Shaping a nanobody against a DinB superfamily protein

The target is a DinB superfamily protein, or possibly one domain of it: MLPFAIINFHELCPAELCEVTVHKFHTPVEQTAEQVMSYFLLDRQDDGNAPAAADIQHLLFSRMQAEILQVIRKESTILFPVIEKAQENQENIRCIQPNTYQSIRSSYQKITLLLQKLRQVTGNYQLQPSWSNAYKLCIGDMYLLELLVHQWMYVTQNILYPAVTKPGTIMIQQDDLPHSSSID

The starting design is a 126-residue nanobody: QVQLVESGGGSVQAGGSLRLSCAASGNTSELGILGWFRQAPGKEREGVAALIRSGGSTYYADSVKGRFTVSLDNAKNTVYLQMNSLKPEDTALYYCAADLYDDADYVFEPILYDYWGQGTQVTVSA

Backbone model:
């Protein structure tokens, strides 16, 4: 996907960034995650033609979907309304507490770890010709979901939250400590 | 977050015993499962024993049933692996692992554990 070449997120104000995040990222992420779950349910009803790893993939994906939905809800119903109100009322746009942002970053890190595990158990989303069409669609939608999640997290972490978070020195230190080979 | 630190490894003759400890620190009240894995040279990491915190159910690999016992001391946030009647094939690097979710059908799947210790070596000589 090349959404950044079409949309210059750096030219959007914080309220516009919130709106774009909901429509371009939250909604498609929720819909794609729901579609992937529907494929897992259909595949379980087949007489065992699913790949041996599909049960683990389903379990990891359902854990990730739960984390994603909690973060989307916190952003769309709690954080984004605060940002939008501050801009609408011409108040200080730096309205998000550093600890609240650190909570979002921690949730993003959990989701990123689960994406890495899903890549491992799916063989980096490589399709096999012998798989059912439903399973091929499932893997393809998992890949699409990863792209959407990375774009979502890139825009919010690099553009939105830096513009709306109150100054604080502790944000840098809390981001550095996971023991996995993940992005932090 | 949770940190796990193993101790109690070492060298022992076949037939001997060792007790491994895994001290958990951090947000340990949220953990649902704690387990022990091992990896011998040239082999894949395999599950050894696991304990589901709710209800206290325990699970063992067939190769260690009757010889190994997993237990939890909630007051110390410490998981133990008592290893008796040790055999040379028990030689491995032993890892403590933990996770928030307690999926009883998959207690020995390493990919499902978020927290890992650094490992402690157990060597059993003939």
């Amino acid at each position: 996907m090349l959404p950044f070449a079409i949309i210059n997120f750096h030219e959007l104000c914080p309220a516009e960034l919130c709106e774009v995040t909901v429509h371009k990222f939250h909604t498609p992420v929720e819909q794609t995650a729901e579609q992937v779950m529907s494929y897992f349910l259909l595949d379980r009803q087949d007489d065992g033609n699913a790949p041996a790893a599909a049960d683990i993939q389903h379990l990891l994906f359902s854990r990730m979907q739960a984390e994603i939905l909690q973060v989307i809800r916190k952003e769309s119903t709690i954080l984004f309304p605060v940002i939008e109100k501050a801009q609408e009322n011409q108040e200080n746009i730096r309205c998000i507490q550093p600890n609240t942002y650190q909570s979002i970053r921690s949730s993003y890190q959990k989701i990123t770890l689960l994406l890495q595990k899903l890549r491992q158990v799916t063989g980096n989303y490589q399709l096999q010709p012998s798989w059912s069409n439903a399973y091929k669609l499932c893997i393809g939608d998992m890949y699409l979901l990863e792209l959407l999640v990375h774009q979502w997290m890139y825009v919010t972490q690099n553009i939105l939250y830096p513009a709306v978070t109150k100054p604080g020195t502790i944000m840098i230190q809390q981001d550095d400590l996971p023991h996995s080979s993940s992005i932090d | 977050q949770v940190q796990l630190v193993e101790s109690g490894g070492g060298s022992v003759q076949a037939g001997g015993s060792l007790r491994l400890s895994c001290a958990a620190s951090g947000n340990t009240s949220e953990l649902g499962i704690l387990g022990w894995f091992r990896q011998a040279p040239g082999k894949e990491r395999e599950g050894v024993a696991a304990l589901i915190r709710s209800g206290g159910s325990t699970y063992y690999a067939d190769s260690v049933k009757g010889r190994f016992t997993v237990s939890l001391d909630n007051a110390k946030n410490t998981v133990y692996l008592q290893m008796n009647s040790l055999k040379p094939e028990d030689t491995a690097l032993y890892y403590c692992a933990a996770d928030l979710y307690d999926d009883a059908d998959y207690v020995f799947e390493p990919i499902l554990y978020d927290y890992w210790g650094q490992g402690t070596q157990v060597t059993v000589s003939a």

Residues are numbered sequentially along each chain, not by an antibody scheme. All structures and outcomes here are computed, and none comes from an assay.

The nanobody meets a helical patch of the target with its third binding loop, CDR3. Binder D99 and D103 form salt bridges with target R63, and binder Y101 lies against the same arginine. Binder D114 pairs with target K117. Binder I111 and L112 between them cover a largely greasy stretch that includes target I56, L59, L60 and V121. Binder Y106 and E109 also touch target I56, and Y106 hydrogen-bonds to target D55. Every swap below is made in the binder and judged against the working design, meaning the best one so far.

1. I111->L + D114->Y. Binder I111 rests against target L60, K117, Q120 and V121, with a backbone hydrogen bond to K117, and D114 holds a salt bridge to that lysine. For binding to the target, the pair is predicted to be strongly detrimental. The variant has no reliable placement, so its contacts are unknown. Tyrosine removes a charge and leucine moves a side-chain branch, and either could be responsible.

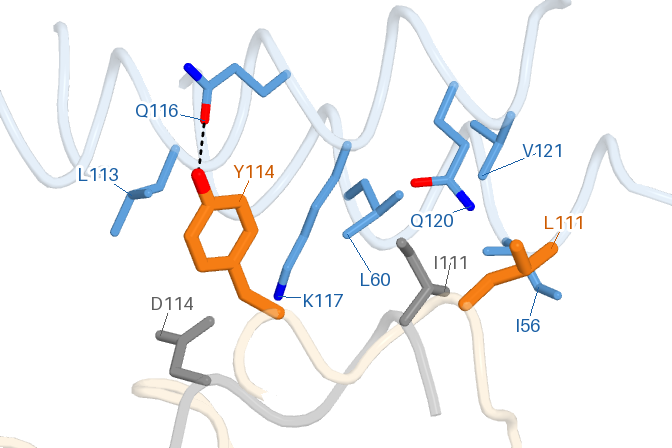
I111->L + D114->Y near target L60, K117, Q120 and V121, with old side chains in gray, new ones in orange and target residues in blue. Throughout, dashed lines are the polar contacts of just the one model drawn; the description keeps to bonds found in a majority of the models.

2. Y101->W. The binder's tyrosine lies along target R63. The swap is a predicted loss for binding. No trustworthy pose emerges, so it is only an inference that tryptophan's larger double ring fits poorly here.

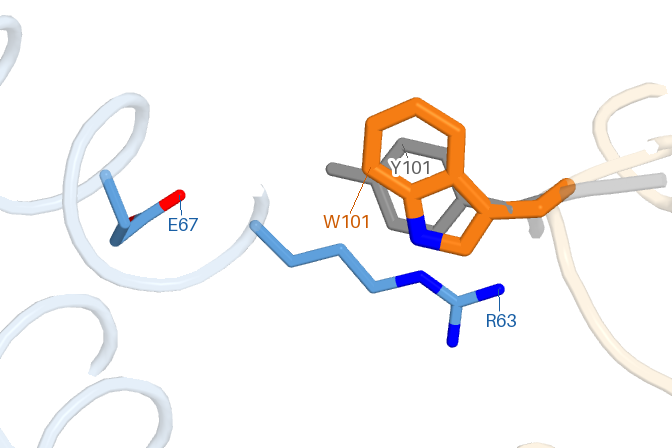
Y101->W beside target R63 and E67.

3. E109->M + D114->E. Binder E109 touches target I56, while D114 pairs with target K117. The computed verdict on this design is an impaired binder. Its placement is too uncertain to read. Glutamate keeps the charge at 114 but adds a carbon, which might spoil the salt bridge geometry, though the methionine could equally be at fault.

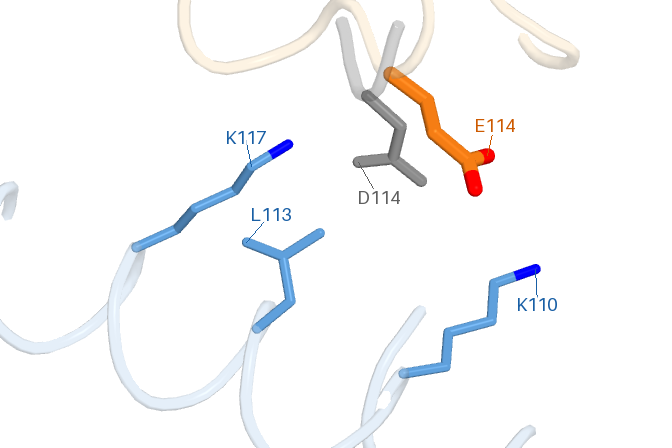
D114->E with target K110, L113 and K117.

4. G55->D. This glycine sits in the binder's CDR2 and makes no lasting contact with the target. In the G55->D variant, the modelled interaction is strengthened, and the swap joins the working design. The aspartate makes no lasting contact either, so the contacts do not explain the gain. Replacing a flexible glycine might steady the loop.

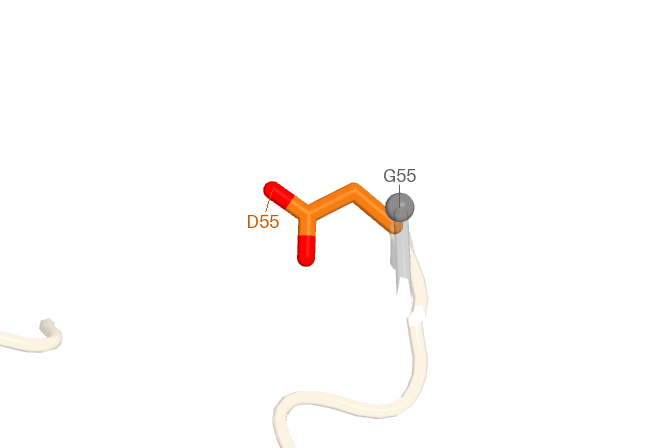
G55->D, with the old binder laid onto the new pose and no target residue near enough to draw.

5. L112->D. In the working design, binder L112 nestles against target L59 and L60. For binding, the swap is expected to be severely detrimental. The variant cannot be placed with confidence. A likely reason is that aspartate gives up the greasy contact and sets a charge against leucines, which cannot make up for the water it would shed.

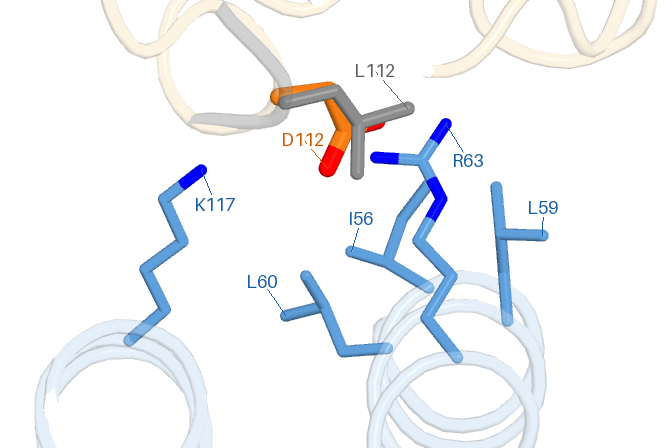
L112->D laid onto the earlier design's pose, among target I56, L59, L60, R63 and K117.

6. N27->L + Y101->S. Binder N27, in CDR1, has no regular partner on the target. Y101 lies against target R63 and, in the working design, also hydrogen-bonds to target E67. Together the swaps are a predicted loss for binding. The pose moves, and serine hydrogen-bonds to R63 but keeps neither the packing nor the link to E67. L27 stays out of the interface. The missing ring is a plausible cause, although the two swaps cannot be separated.

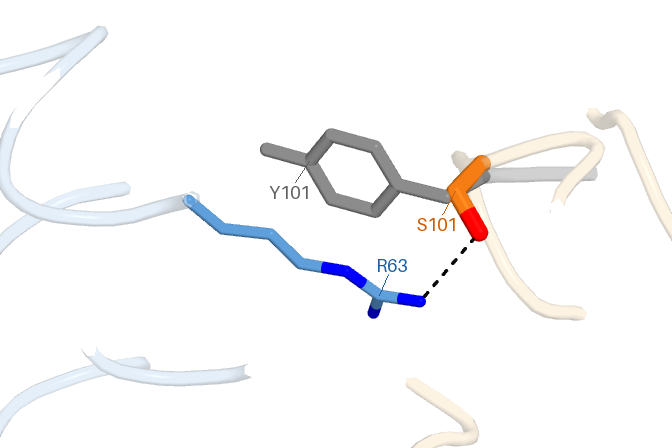
Y101->S beside target R63, with the old binder laid onto the new pose.

7. I111->V. Binder I111 now sits against target K117, Q120 and V121, with its backbone hydrogen bond to K117. The verdict from the prediction is a weaker binder. Valine keeps that bond and the contacts with K117 and V121, but trades Q120 for target I183. It is just one carbon smaller, which suggests that this spot is sensitive to how well it is filled.

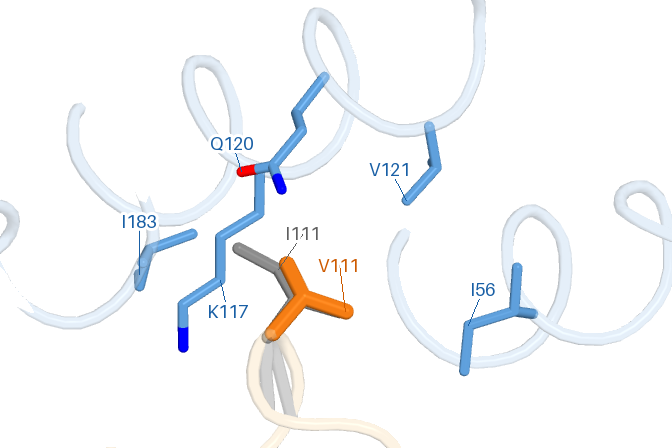
I111->V among target I56, K117, Q120, V121 and I183, with the old binder laid onto the new pose.

8. D99->V. Binder D99 forms a salt bridge with target R63. In this variant the predicted interaction is roughly preserved, and the working design keeps its aspartate. Valine only grazes R63, and binder D103 loses its contact with target L59. The salt bridge seems dispensable, perhaps because D103 still offers the arginine a negative charge.

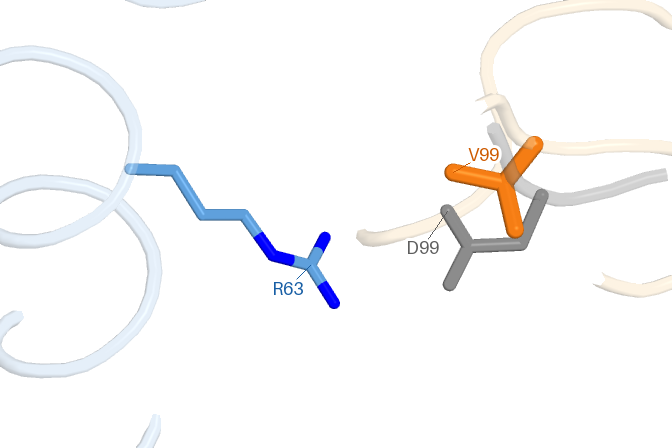
D99->V next to target R63.

9. Y101->E. The binder's tyrosine leans on target R63 and hydrogen-bonds to target E67. For binding to the target, the swap is computed to be detrimental. Glutamate stays against R63 and makes a salt bridge with it, but the E67 bond goes, the binder repositions, and its I111 picks up target L60. Another acid probably adds little to an arginine already paired with binder D99 and D103, and it may repel E67.

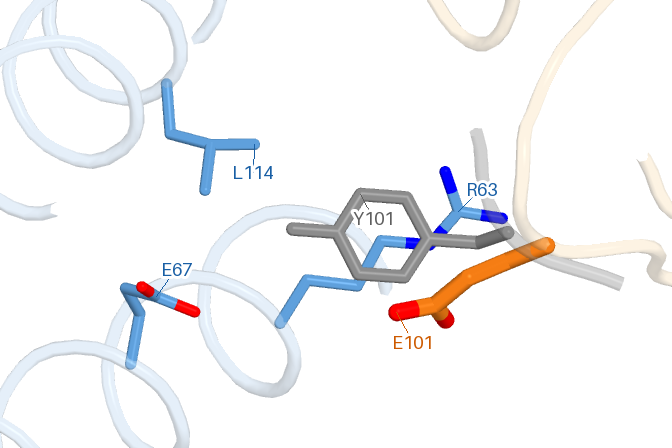
Y101->E with target R63, E67 and L114.

10. D114->I. Binder D114 is the salt bridge partner of target K117. The swap is a large predicted loss for binding, and it leaves no dependable pose. Isoleucine cannot pair with lysine's charge, which likely explains the damage. This design isolates position 114, and it hints that replacing the aspartate also contributes to the losses in designs 1 and 3.

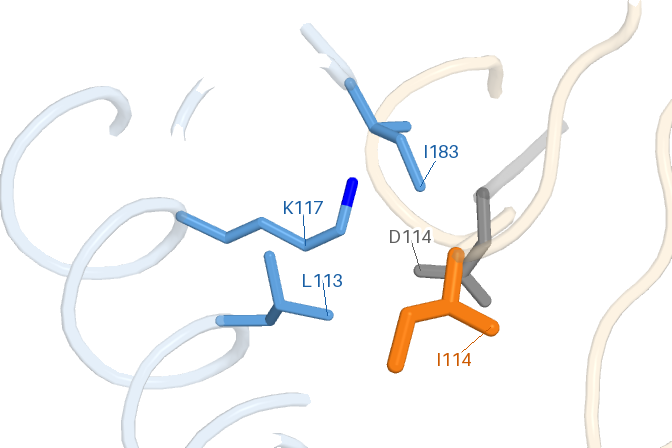
D114->I with target L113, K117 and I183.

11. Y101->F. This swap removes only the hydroxyl from the binder tyrosine that touches target R63 and bonds to target E67. The modelled verdict is a severely impaired binder. The ring still lies on R63, but the hydrogen bond is gone, the pose changes, and binder Y106 gains contact with target L59. A wholly nonpolar ring may be ill suited to these charged neighbours, though the contacts do not explain why the loss is so large.

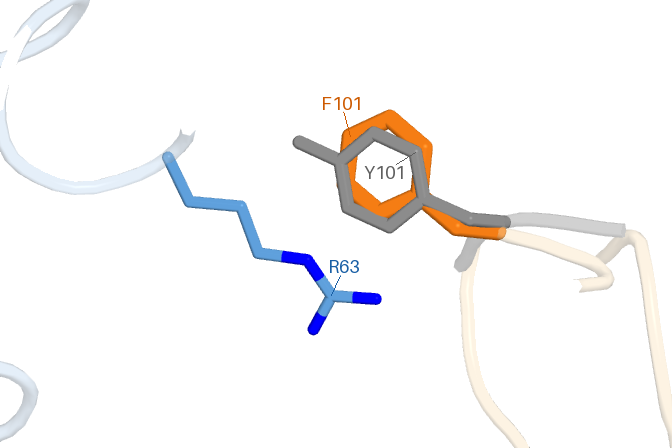
Y101->F beside target R63, with the old binder laid onto the new pose.

12. D103->G. Binder D103 touches target L59 and forms a salt bridge with target R63. With glycine here, the interaction is expected to hold about steady, and the swap is not carried forward. Glycine hardly reaches R63. This mirrors design 8: either D99 or D103 can apparently go while the other remains.

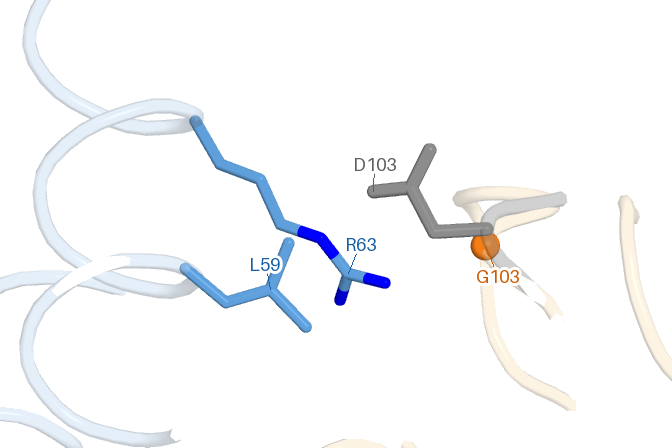
D103->G near target L59 and R63.

13. Y101->H. The residue replaced is again the binder tyrosine that spans target R63 and E67. For binding, the swap is predicted to be about neutral, and the working design keeps tyrosine. Histidine both rests on R63 and hydrogen-bonds to it, while target L59 gains contact with binder Y106 and loses it with L112. The bond to E67 is therefore not essential. The likelier requirement is a modest ring with a polar group, since serine and glutamate lack the ring, phenylalanine lacks the polarity, and tryptophan is bulkier.

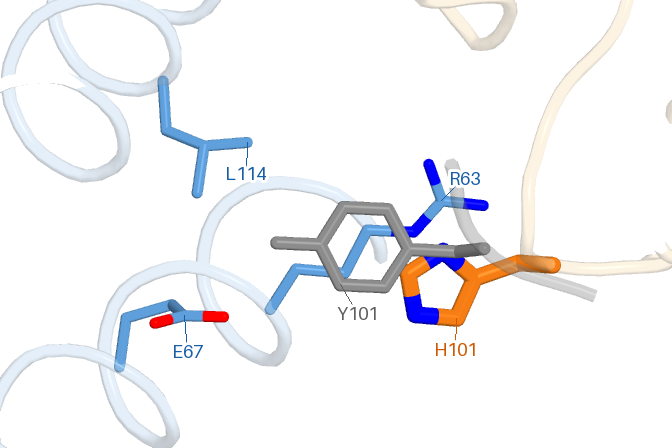
Y101->H with target R63, E67 and L114.

14. G32->E + A104->D. Neither binder G32, in CDR1, nor A104, in CDR3, is in consistent contact with the target. The pair is a predicted gain for binding, and both swaps enter the working design. D104 settles against target L59 and makes a salt bridge with target R63, while E32 finds no stable partner. Binder L112 regains a backbone hydrogen bond to R63, and I111 lets go of target Q120. The new aspartate is a tempting explanation because it adds an acid near R63 without displacing the ring at 101, but neither swap is tested alone.

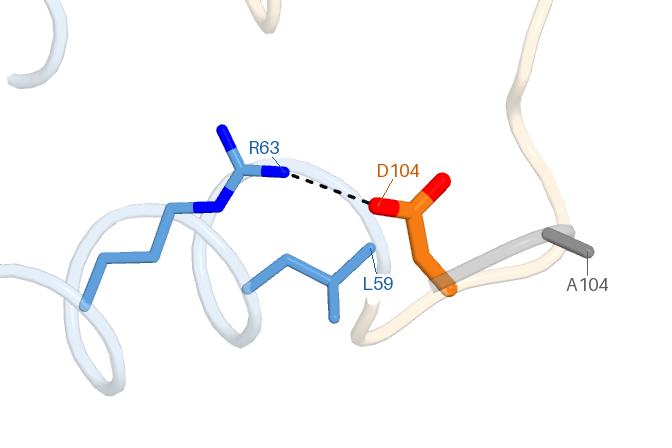
A104->D near target L59 and R63, with the old binder laid onto the new pose.

15. I52->R. Binder I52 lies in CDR2, with no persistent hold on the target. The computed verdict is an improved binder, and the swap is kept. Arginine has no persistent target contact either, so the interface offers no direct explanation. An effect on the nanobody's own loops is possible, but that is a guess.

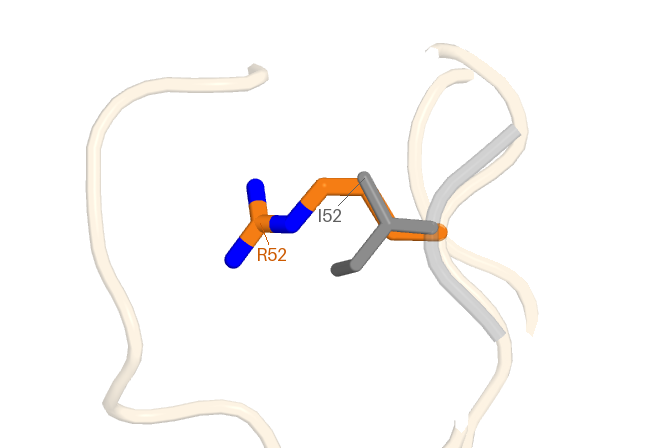
I52->R, with no target residue close enough to draw.

The best design overall is design 15, which carries G32->E + I52->R + G55->D + A104->D. It is predicted to bind far better than the start, and its interface is modelled with confidence. Its sequence is: QVQLVESGGGSVQAGGSLRLSCAASGNTSELEILGWFRQAPGKEREGVAALRRSDGSTYYADSVKGRFTVSLDNAKNTVYLQMNSLKPEDTALYYCAADLYDDDDYVFEPILYDYWGQGTQVTVSA

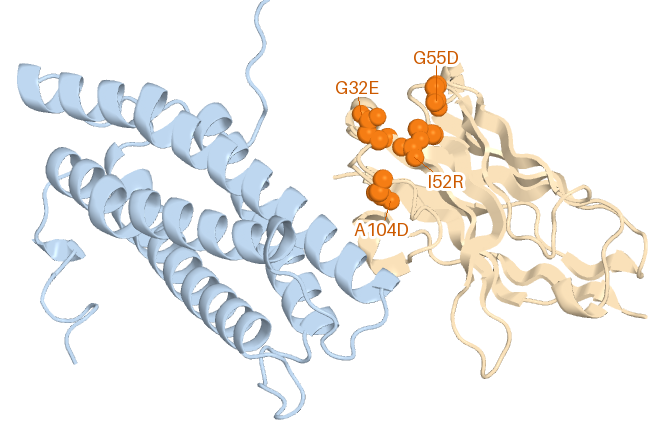
The whole final complex, with the target in pale blue, the binder in pale orange and the side chains that differ from the start as orange spheres.

For this target, the predictions favor a CDR3 that covers the greasy helical patch and brings acids to the positive charges beside it. They prefer isoleucine at binder position 111, against target K117 and V121, and leucine at 112, against target I56 and L60. Position 114 does best as an aspartate paired with target K117. Position 101 calls for a polar ring, tyrosine or histidine, lying on target R63. Aspartates at binder 99, 103 and 104 surround that arginine in the best design, although 99 and 103 each appear dispensable when replaced alone. Binder Y106 covers target D55, I56 and L59, but no alternative is tested there.

The predictions also favor D55 and R52 in the binder's CDR2, and E32 in combination with D104, so positions outside the contact patch deserve attention. They argue against putting an acid at 112, shrinking 111, replacing the aspartate at 114, or giving 101 a side chain that is ringless, oversized or wholly nonpolar.